# Fitting Two Helices onto a Strand-Rich Face: A DUF3168 Domain Protein

The target is a DUF3168 domain-containing protein from the Terrabacteria group, and the sequence shown may be only one domain of it. The binder is a minibinder of 63 residues whose two helices lie against the target.

Target sequence: MILDDIKSFIVQNALADESVIKYDYDSAKGEDLLLLTLCDNIPCDLAMRSRVRITVKFSDLKLTRDTCFALYNLLFPEDNFQKAIVVNGKTMHIKLNQGPYFADKDPSKRHGYVLDITVTYNR

Starting binder sequence: SKKEKLEEKIKLLTPAIIVLGALKKDVEKSIKNGASSDKIKNDKEIFKEFKKYVKEQEKEVLQ

In silico complex, binder last:
Amino acid sequence: MILDDIKSFIVQNALADESVIKYDYDSAKGEDLLLLTLCDNIPCDLAMRSRVRITVKFSDLKLTRDTCFALYNLLFPEDNFQKAIVVNGKTMHIKLNQGPYFADKDPSKRHGYVLDITVTYNR
Amino acid sequence: SKKEKLEEKIKLLTPAIIVLGALKKDVEKSIKNGASSDKIKNDKEIFKEFKKYVKEQEKEVLQ
Repeated sequence: MILDDIKSFIVQNALADESVIKYDYDSAKGEDLLLLTLCDNIPCDLAMRSRVRITVKFSDLKLTRDTCFALYNLLFPEDNFQKAIVVNGKTMHIKLNQGPYFADKDPSKRHGYVLDITVTYNR
Repeated sequence: SKKEKLEEKIKLLTPAIIVLGALKKDVEKSIKNGASSDKIKNDKEIFKEFKKYVKEQEKEVLQ
């Protein structure tokens, strides 16, 4: 499942602890959270194309913003045209849909920064 | 070992070619659907850059 590979990439690059990375569901308990949401999943030839929303919601606003932008810079080191990323034997091409951007509609009053990407990878 | 690293690179050729094929189809679809010139140019550049990556990987496995 592609969210596992994105999580591996994030952990391997020391951007967040595995314990704060969750899938799809925000418990809204106010804990530090890096949420991976699978927004769409479409076959494309012999590949799969997944739209993934990455939401960082840490209690510290600076850490939240810095983590989201650090991830953006790792994924798009030359400003938007992604190189290949190889994780867990998967080759991924990542395209930016939107972000990083601020989102503050969290009932727990955590600050959120969002990065929305499309991942093309071998099935 | 050096042999194990080469074998891993060989295993990654097919995955990379599969992704490249999808990016080529993006170019073909944008042309067929009459997308803007900017979108077509962007899709072509994405395909071209990833093709360069695939060619570099192929060179590393040739002896």

The chemical problem is a mixed surface. Most of the target residues at this site sit in strands. Some are small or greasy, such as Cys44, Ala47, Ala84 and Val86. Others are polar or charged: Asp45 and Arg49 in one region, Lys90, His93 and Lys95 in another. A binder has to cover the greasy parts closely and still give the charged groups acceptable neighbors.

The starting design meets this surface mainly with helix 1. Its Leu12 sits on target Val86 and Gly89, Ile18 on Leu46, Ala47 and Asn122, and Val19 on Thr91, Thr120 and Tyr121. Nearby, binder Ala22 meets Cys44, Leu23 meets His93, Lys25 lies against Asp45, and Asp26 forms a salt bridge with Arg49. Helix 2 adds Glu45 on target Phe81, Ile46 on His93, Phe50 on Ala84 and His93, and Tyr53 on Ala84.

No binding was measured for anything described here: the structures and the outcomes alike are computed predictions. Each design below is compared with the working design, meaning the best one found up to that point.

## A16Q

Ala16 sits in helix 1 of the binder, where its short side chain only grazed target Thr91. The mutation put a longer, polar glutamine there.

Annotation for A16Q: predicted to be strongly affinity-reducing. The working design therefore remained the starting one. In the model, Gln16 did press against Thr91, so the loss came despite a fuller contact. A likely reason is size: the longer side chain may be hard to accommodate at this point.

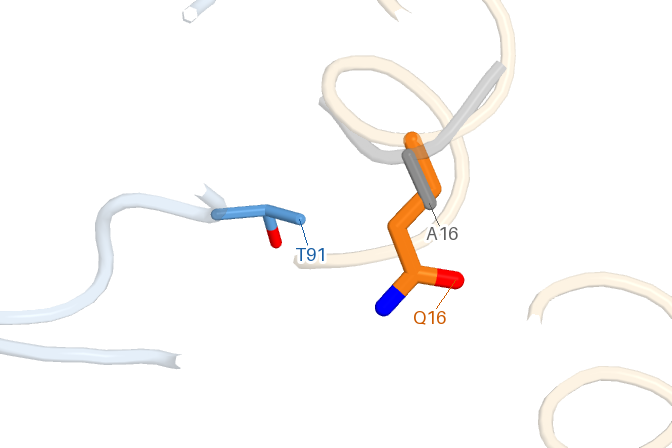
Close-up of A16Q with target Thr91, showing the old side chain in gray, the new one in orange and the target residue in blue. Dashes in these pictures mark polar contacts in a single prediction; the text goes by what most predictions agree on, which may be fewer bonds.

## A22R

Ala22, further along helix 1, rested on target Cys44. The mutation replaced its single methyl group with arginine, which is long and positively charged.

Bearing the A22R substitution, the binder was predicted to bind the target much less strongly, and the mutation was dropped. The model did not settle on a reliable placement for this variant, so there are no new contacts to interpret. Arginine's bulk, where a very small residue had been, is a plausible cause.

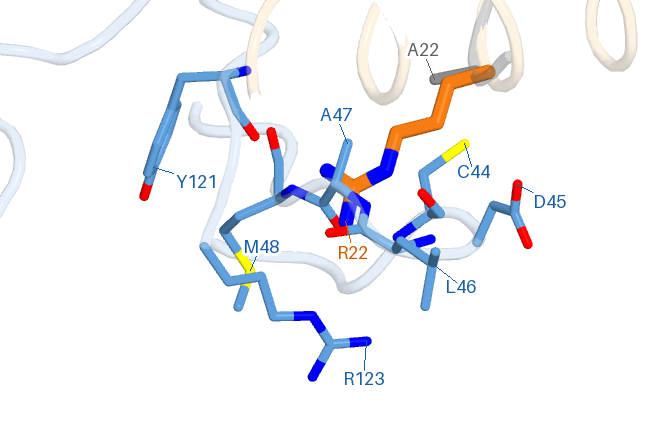
Close-up of A22R, laid onto the earlier design's pose, with target residues Cys44, Asp45, Leu46, Ala47, Met48, Tyr121 and Arg123.

## E45W

Glu45 is in helix 2, where it lay against target Phe81. The mutation exchanged this acidic side chain for tryptophan, a large aromatic one.

Versus the working design, the E45W variant was probably the weaker binder, so Glu45 was kept. Trp45 lay against target Gln82 instead of Phe81. Elsewhere, binder Ile46 gained a contact with Lys95 and Tyr53 one with Thr91. These contacts do not explain the predicted loss, and they show that a longer contact list need not mean a better design.

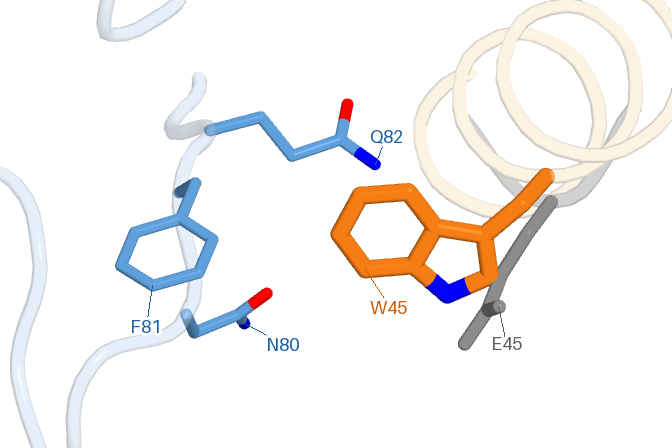
Close-up of E45W with target residues Asn80, Phe81 and Gln82.

## A22Y

This design returned to Ala22, still resting on target Cys44, and tried tyrosine: large and aromatic, but without a charge.

Annotation for A22Y: strongly affinity-reducing, by prediction. Alanine stayed in the working design. Once again the model gave no dependable placement, so the contacts cannot say what went wrong. Because tyrosine is uncharged, charge alone is unlikely to account for the trouble at this position; size remains the simpler suspicion.

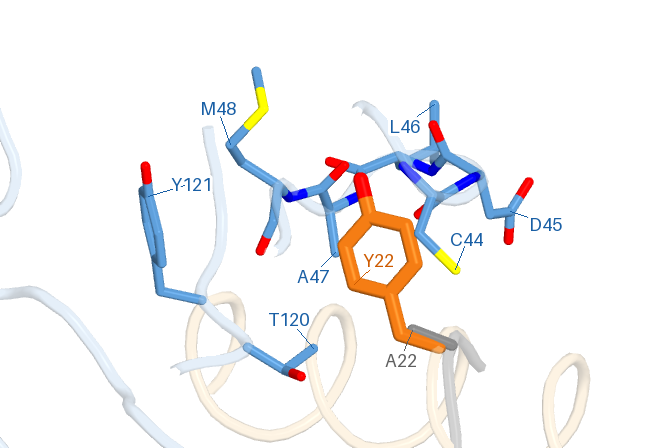
Close-up of A22Y, laid onto the earlier design's pose, with target residues Cys44, Asp45, Leu46, Ala47, Met48, Thr120 and Tyr121.

## A35D/N42E

Two mutations were made together. Ala35, in the loop between the helices, became aspartate, and Asn42, in helix 2, became glutamate. Neither original residue had a lasting contact with the target.

Bearing the A35D/N42E substitutions, the binder was predicted to bind the target more strongly, and both mutations were carried forward. Glu42 formed a salt bridge with target Lys95, while Asp35 still had no steady contact. The pairing of opposite charges at Glu42 probably helped, but the two mutations were not separated here, so neither can be given the credit.

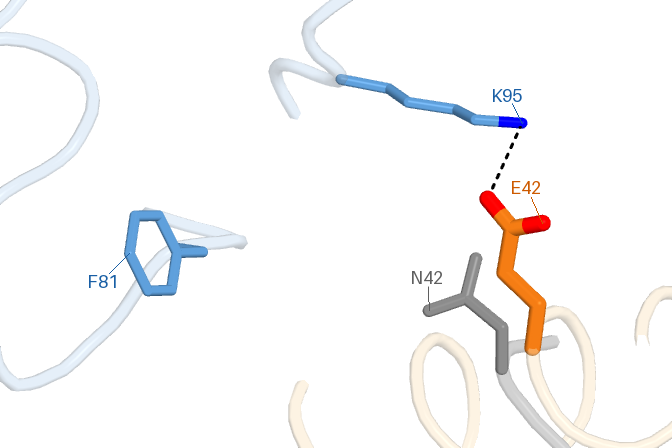
Close-up of N42E with target residues Phe81 and Lys95.

## I18F

Ile18 in helix 1 touched three target residues: Leu46, Ala47 and Asn122. The mutation kept the position greasy but swapped the branched side chain for a flat aromatic ring.

Versus the working design, the I18F variant was probably the weaker binder, and isoleucine stayed. Phe18 kept only the contact with target Leu46, losing Ala47 and Asn122. The likely lesson is that shape matters here as well as greasiness, since the larger ring covered less of this patch.

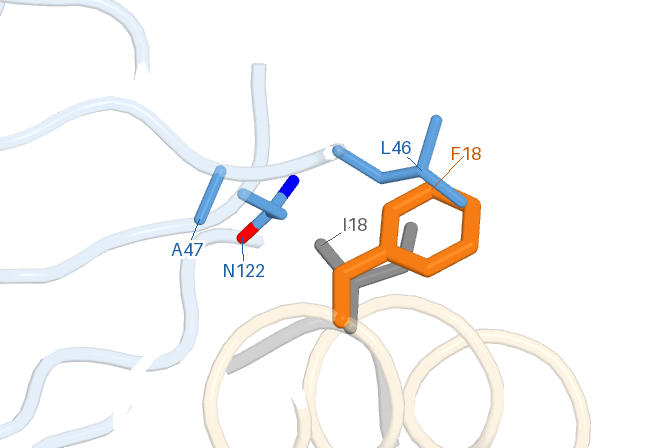
Close-up of I18F with target residues Leu46, Ala47 and Asn122.

## A22L

Ala22 was still in place against target Cys44. Leucine offered a purely greasy side chain, larger than alanine but smaller than tyrosine.

Annotation for A22L: affinity-reducing, and by a large predicted margin. The working design did not change. On paper the contacts improved: Leu22 reached target Cys44, Ala47, Arg49 and Thr120, and binder Lys25 formed a salt bridge with Asp45. That they came with a large loss suggests that fitting the extra bulk costs more than the added contacts return.

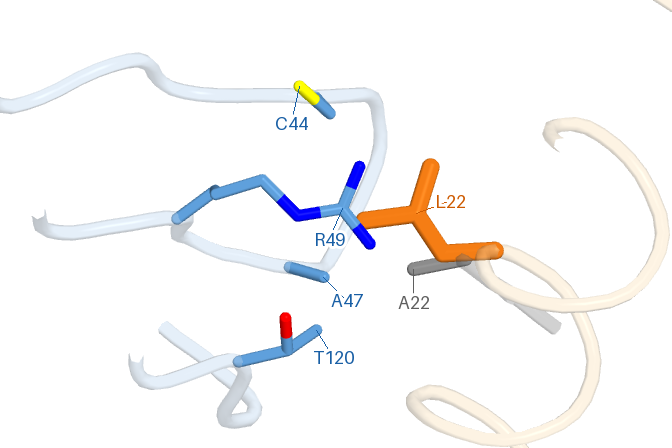
Close-up of A22L with target residues Cys44, Ala47, Arg49 and Thr120.

## A16N

Binder Ala16, which only grazed target Thr91, was next changed to asparagine. Like glutamine it carries an amide, but on a shorter side chain.

Bearing the A16N substitution, the binder was predicted to bind the target with roughly unchanged strength. With no improvement, the working design kept Ala16. Asn16 formed a hydrogen bond to target Thr91, while binder Leu12 lost its contacts with Val86 and Gly89. The gain and the losses may simply offset each other.

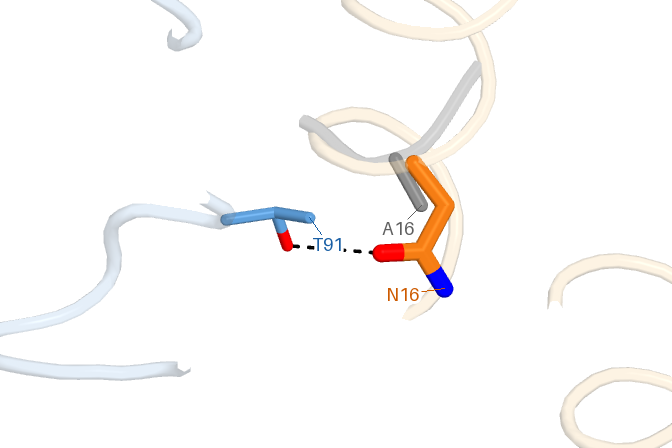
Close-up of A16N with target Thr91.

## A16G

Here Ala16 lost its side chain altogether. Glycine removed the methyl group that had lain near target Thr91, leaving only backbone at that point in helix 1.

Versus the working design, the A16G variant was probably the stronger binder, and Gly16 was carried forward. It still only brushed Thr91. Binder Pro15 moved from target Asn122 to Lys90, and Phe50 gained Thr91 and Met92, while Leu12 lost Val86 and Gly89. A smaller residue may let the helix settle better against the target, though the mixed contacts do not prove it.

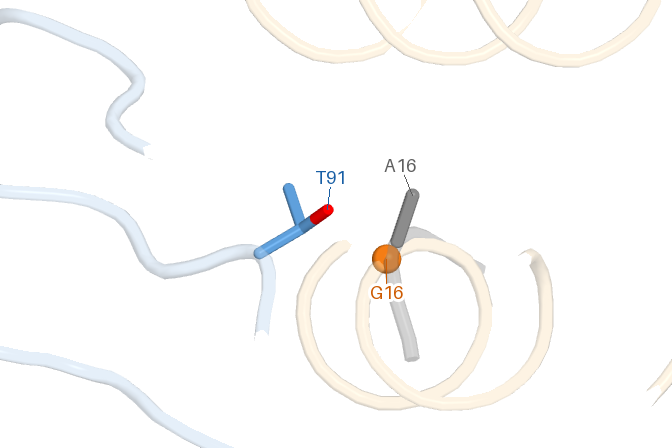
Close-up of A16G with target Thr91.

## P15G

Pro15, the neighbor of the new Gly16, now lay against target Lys90. The mutation replaced proline's rigid ring with another glycine.

Annotation for P15G: affinity-enhancing, by prediction. The mutation joined the working design. Gly15 itself made only light contact with target Thr91 and Asn122, but binder Leu12 now met Val86, Gly89 and Lys90. In exchange, Glu42 lost its salt bridge with Lys95, Ile46 its contact with His93, and Phe50 its contact with Thr91. Removing the ring may have let Leu12 sit closer, but the contacts alone do not settle why the balance was favorable.

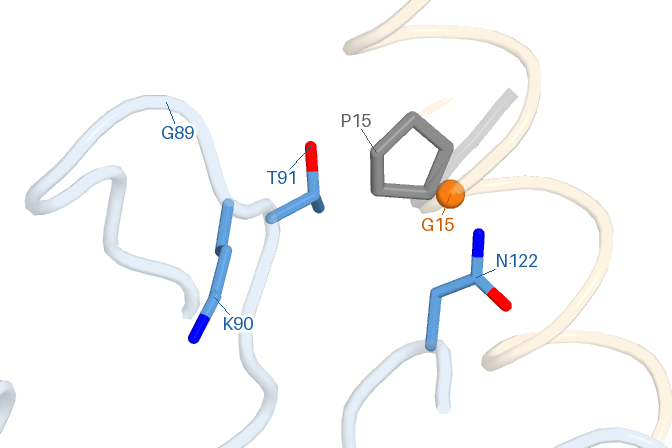
Close-up of P15G with target residues Gly89, Lys90, Thr91 and Asn122.

## G16A

This mutation put the methyl group back at position 16, now beside Gly15 rather than Pro15. Gly16 had been lightly touching target Thr91.

Bearing the G16A substitution, the binder was predicted to bind the target less strongly, so glycine was retained. Ala16 touched Thr91 just as lightly as before. The changes lay elsewhere: binder Leu12 lost Lys90, and Gln57 lost a hydrogen bond to Thr91. Even one methyl group seems to be unwelcome here, in keeping with the gain from A16G.

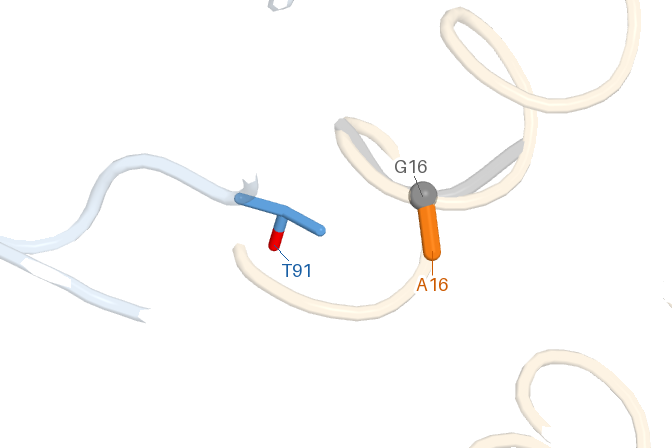
Close-up of G16A with target Thr91.

## F50W

Phe50 in helix 2 covered target Ala84 and His93. Tryptophan is also aromatic, but larger.

Versus the working design, the F50W variant was probably the weaker binder, and phenylalanine stayed. Trp50 kept both contacts and added Thr91. Around it, Ile46 exchanged Lys95 for His93 and Tyr53 gained Thr91, but Leu12 lost Lys90, Gln57 lost its hydrogen bond to Thr91, and binder Lys39 came near the like-charged Lys95. The larger ring probably disturbed more than it added.

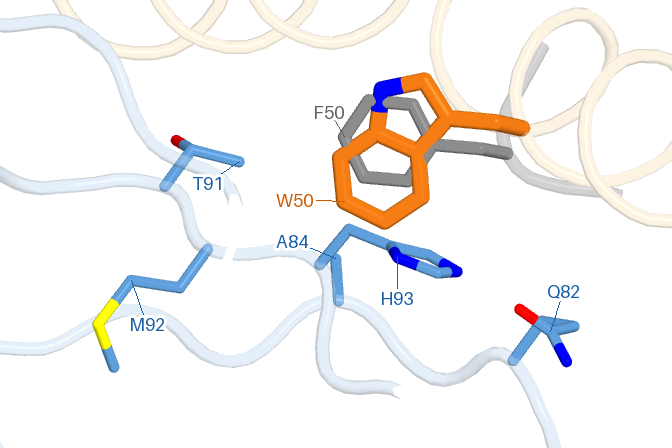
Close-up of F50W with target residues Gln82, Ala84, Thr91, Met92 and His93.

## E42K

In the working design, Glu42 was only lightly touching target Lys95. The mutation reversed its charge, from negative to positive.

Annotation for E42K: strongly affinity-reducing, by prediction. Glu42 was kept. Lys42 had no steady target contact. Binder Ile46 exchanged Lys95 for His93, Tyr53 gained Thr91, Leu12 lost Lys90, and Gln57 lost its hydrogen bond to Thr91. A positive charge near target Lys95 is probably unfavorable, even without a direct clash in the model.

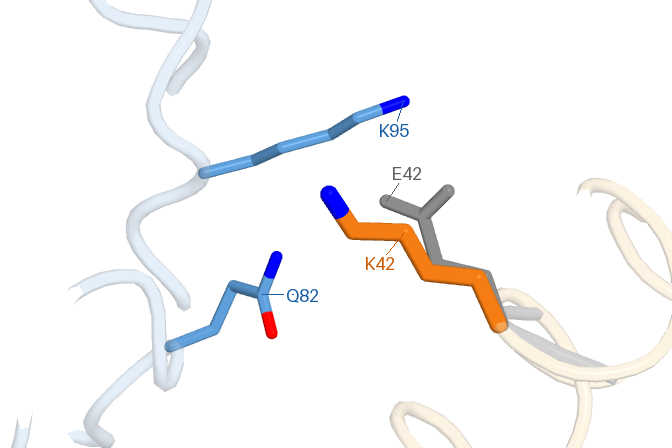
Close-up of E42K with target residues Gln82 and Lys95.

## A22E

Ala22 continued to rest on target Cys44. Glutamate brought a negative charge and a side chain of moderate length.

Bearing the A22E substitution, the binder was predicted to bind the target less strongly, and alanine stayed. Glu22 touched target Cys44, Ala47 and Thr120, but binder Lys25 lost its contact with Asp45, Leu12 lost Lys90, and Gln57 lost its hydrogen bond to Thr91. As with the other replacements at this position, added bulk is the common thread, whatever its chemical character.

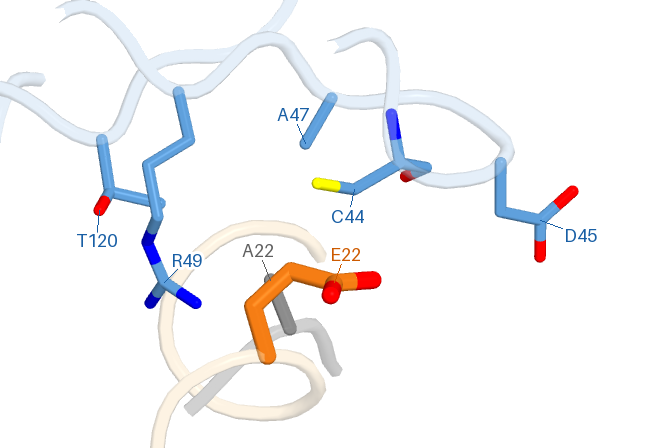
Close-up of A22E with target residues Cys44, Asp45, Ala47, Arg49 and Thr120.

## E8K

Glu8 lies near the start of helix 1, where it lightly touched target Gly89. The mutation reversed its charge.

Versus the working design, the E8K variant was probably an equally good binder, or very nearly so. It offered no reason to replace Glu8. Lys8 had no steady target contact, while binder Glu42 regained its salt bridge with Lys95. Since position 8 touched the target so little to begin with, its charge probably matters little.

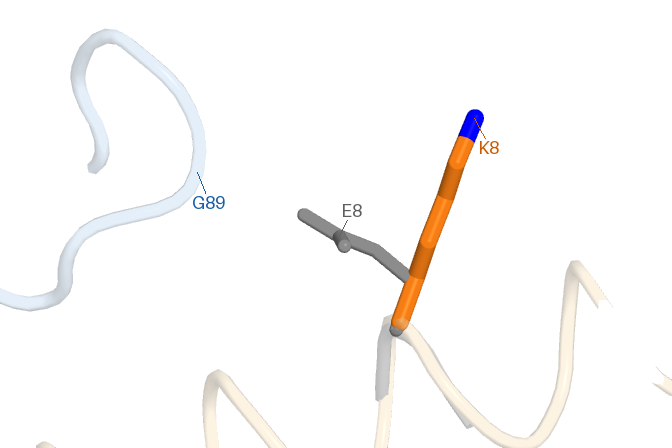
Close-up of E8K with target Gly89.

## L12H

Leu12 in helix 1 lay over target Val86, Gly89 and Lys90, and its backbone formed a hydrogen bond to Thr91. Histidine replaced the greasy side chain with a more polar ring.

Annotation for L12H: roughly affinity-neutral, by prediction. The working design kept leucine. His12 retained Val86, Gly89 and the backbone hydrogen bond, but lost Lys90. Elsewhere, binder Lys11 met Gly89, Glu42 paired with Lys95, and Ile46 met His93. The surviving backbone bond may help explain the tolerance.

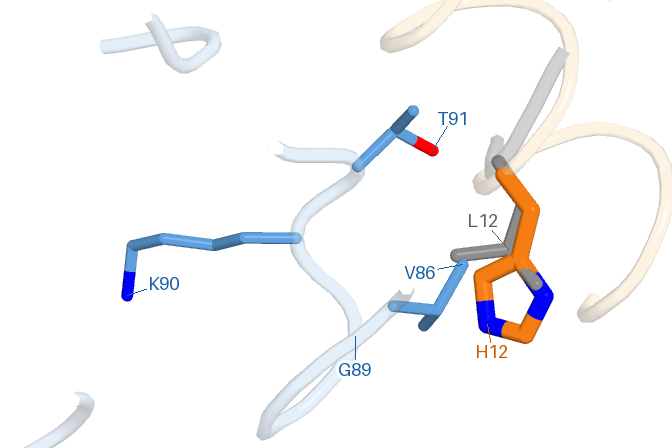
Close-up of L12H with target residues Val86, Gly89, Lys90 and Thr91.

## L12P

The same leucine, with the same contacts, was next replaced by proline, whose compact ring restricts the backbone.

Bearing the L12P substitution, the binder was predicted to bind the target with about the same strength, so leucine stayed. Pro12 touched Val86 and Gly89 and kept the backbone hydrogen bond to Thr91. Binder Glu42 again paired with Lys95, Ile46 met His93, and Phe50 met Thr91. Losing the Lys90 contact did not carry a clear predicted cost.

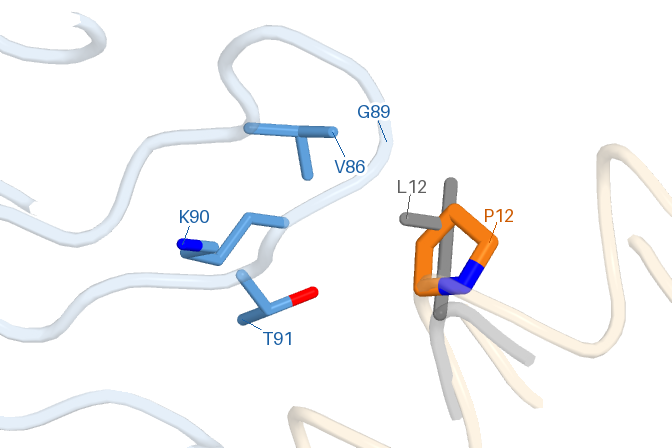
Close-up of L12P with target residues Val86, Gly89, Lys90 and Thr91.

## L12Y

Tyrosine offered position 12 a much larger side chain, with an aromatic ring and a hydroxyl group, in place of leucine over Val86, Gly89 and Lys90.

Versus the working design, the L12Y variant was probably an equally good binder, within a small margin, and it was not carried forward. Tyr12 preserved all three side-chain contacts and the backbone hydrogen bond to Thr91. Binder Lys11 also met Gly89, and Ile46 met His93. The extra size was apparently tolerated here, but brought no predicted advantage.

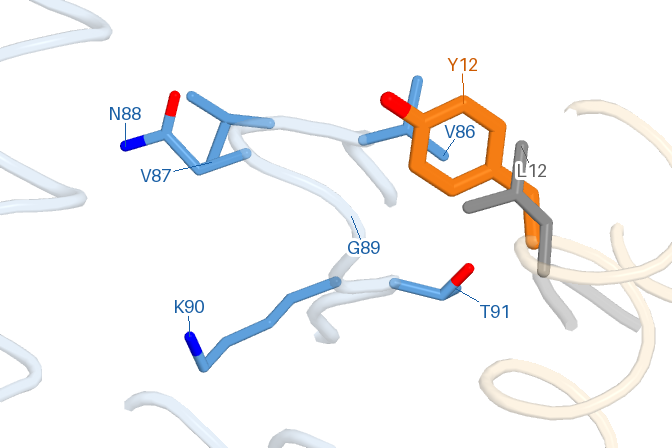
Close-up of L12Y with target residues Val86, Val87, Asn88, Gly89, Lys90 and Thr91.

## L12D

Finally, aspartate replaced Leu12 with a short, negatively charged side chain over the same target residues.

Annotation for L12D: about affinity-neutral, by prediction. Leucine remained in place. Asp12 touched only Val86 but kept the backbone hydrogen bond to Thr91. Binder Glu42 paired with Lys95, and Ile46 exchanged Gln82 for His93. That even a charged residue made little predicted difference suggests that the side chain at position 12 contributes modestly.

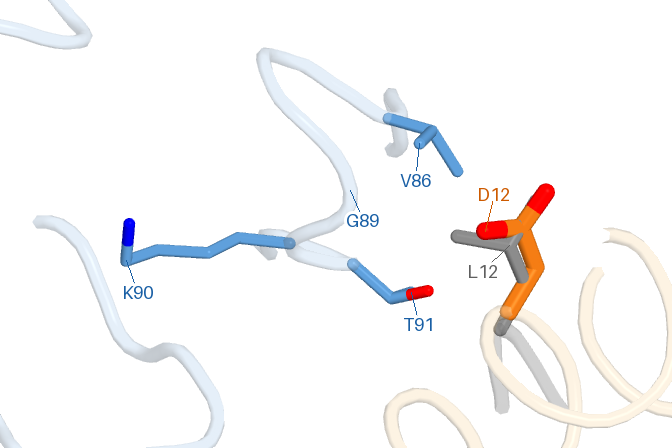
Close-up of L12D with target residues Val86, Gly89, Lys90 and Thr91.

## The final design

The best design overall combined A35D/N42E, A16G and P15G. It was predicted to bind far more strongly than the starting design.

Final binder sequence: SKKEKLEEKIKLLTGGIIVLGALKKDVEKSIKNGDSSDKIKEDKEIFKEFKKYVKEQEKEVLQ

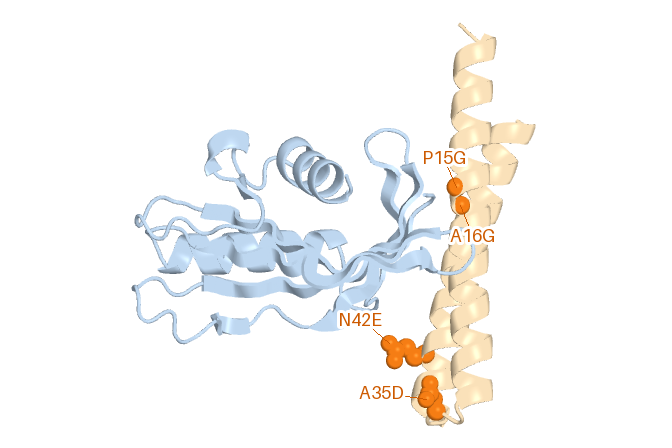
The whole final complex, with the target in pale blue, the binder in pale orange and the side chains that differ from the start as orange spheres.

## What this target wants from a binder

The predictions favor a helix 1 that comes close to the target with small residues at key points. At position 22, over target Cys44, alanine was favored over arginine, tyrosine, leucine and glutamate, so bulk is best avoided there whatever its chemistry. At position 16, beside Thr91, glycine was favored, alanine and asparagine were roughly equal to each other, and glutamine was much worse. Glycine was also favored over proline at position 15, although its benefit is harder to explain.

Isoleucine suits position 18, where it covers Leu46, Ala47 and Asn122 better than phenylalanine did. Around it, the final model relies on binder Val19 against Thr120 and Tyr121, Leu23 against His93, Lys25 beside Asp45, and Asp26 paired with Arg49. Those four were never varied, so their importance is inferred from contacts alone.

On helix 2, phenylalanine was favored over tryptophan at position 50, against Ala84 and His93, and glutamate over tryptophan at position 45. Near Lys95, position 42 favors a negative charge and disfavors a positive one. The benefit of N42E itself remains uncertain because it arrived with A35D. Ile46, Glu49, Tyr53 and Gln57 complete the modelled contacts on this helix, but were not tested.

Positions 8 and 12 look more forgiving. Charge reversal at 8 changed little, and position 12 accepted histidine, proline, tyrosine and aspartate at little predicted cost, always keeping its backbone hydrogen bond to Thr91. Across the whole site, the predictions favor good fit and compatible charge over simply adding contacts: several larger side chains touched more of the target and still fared worse.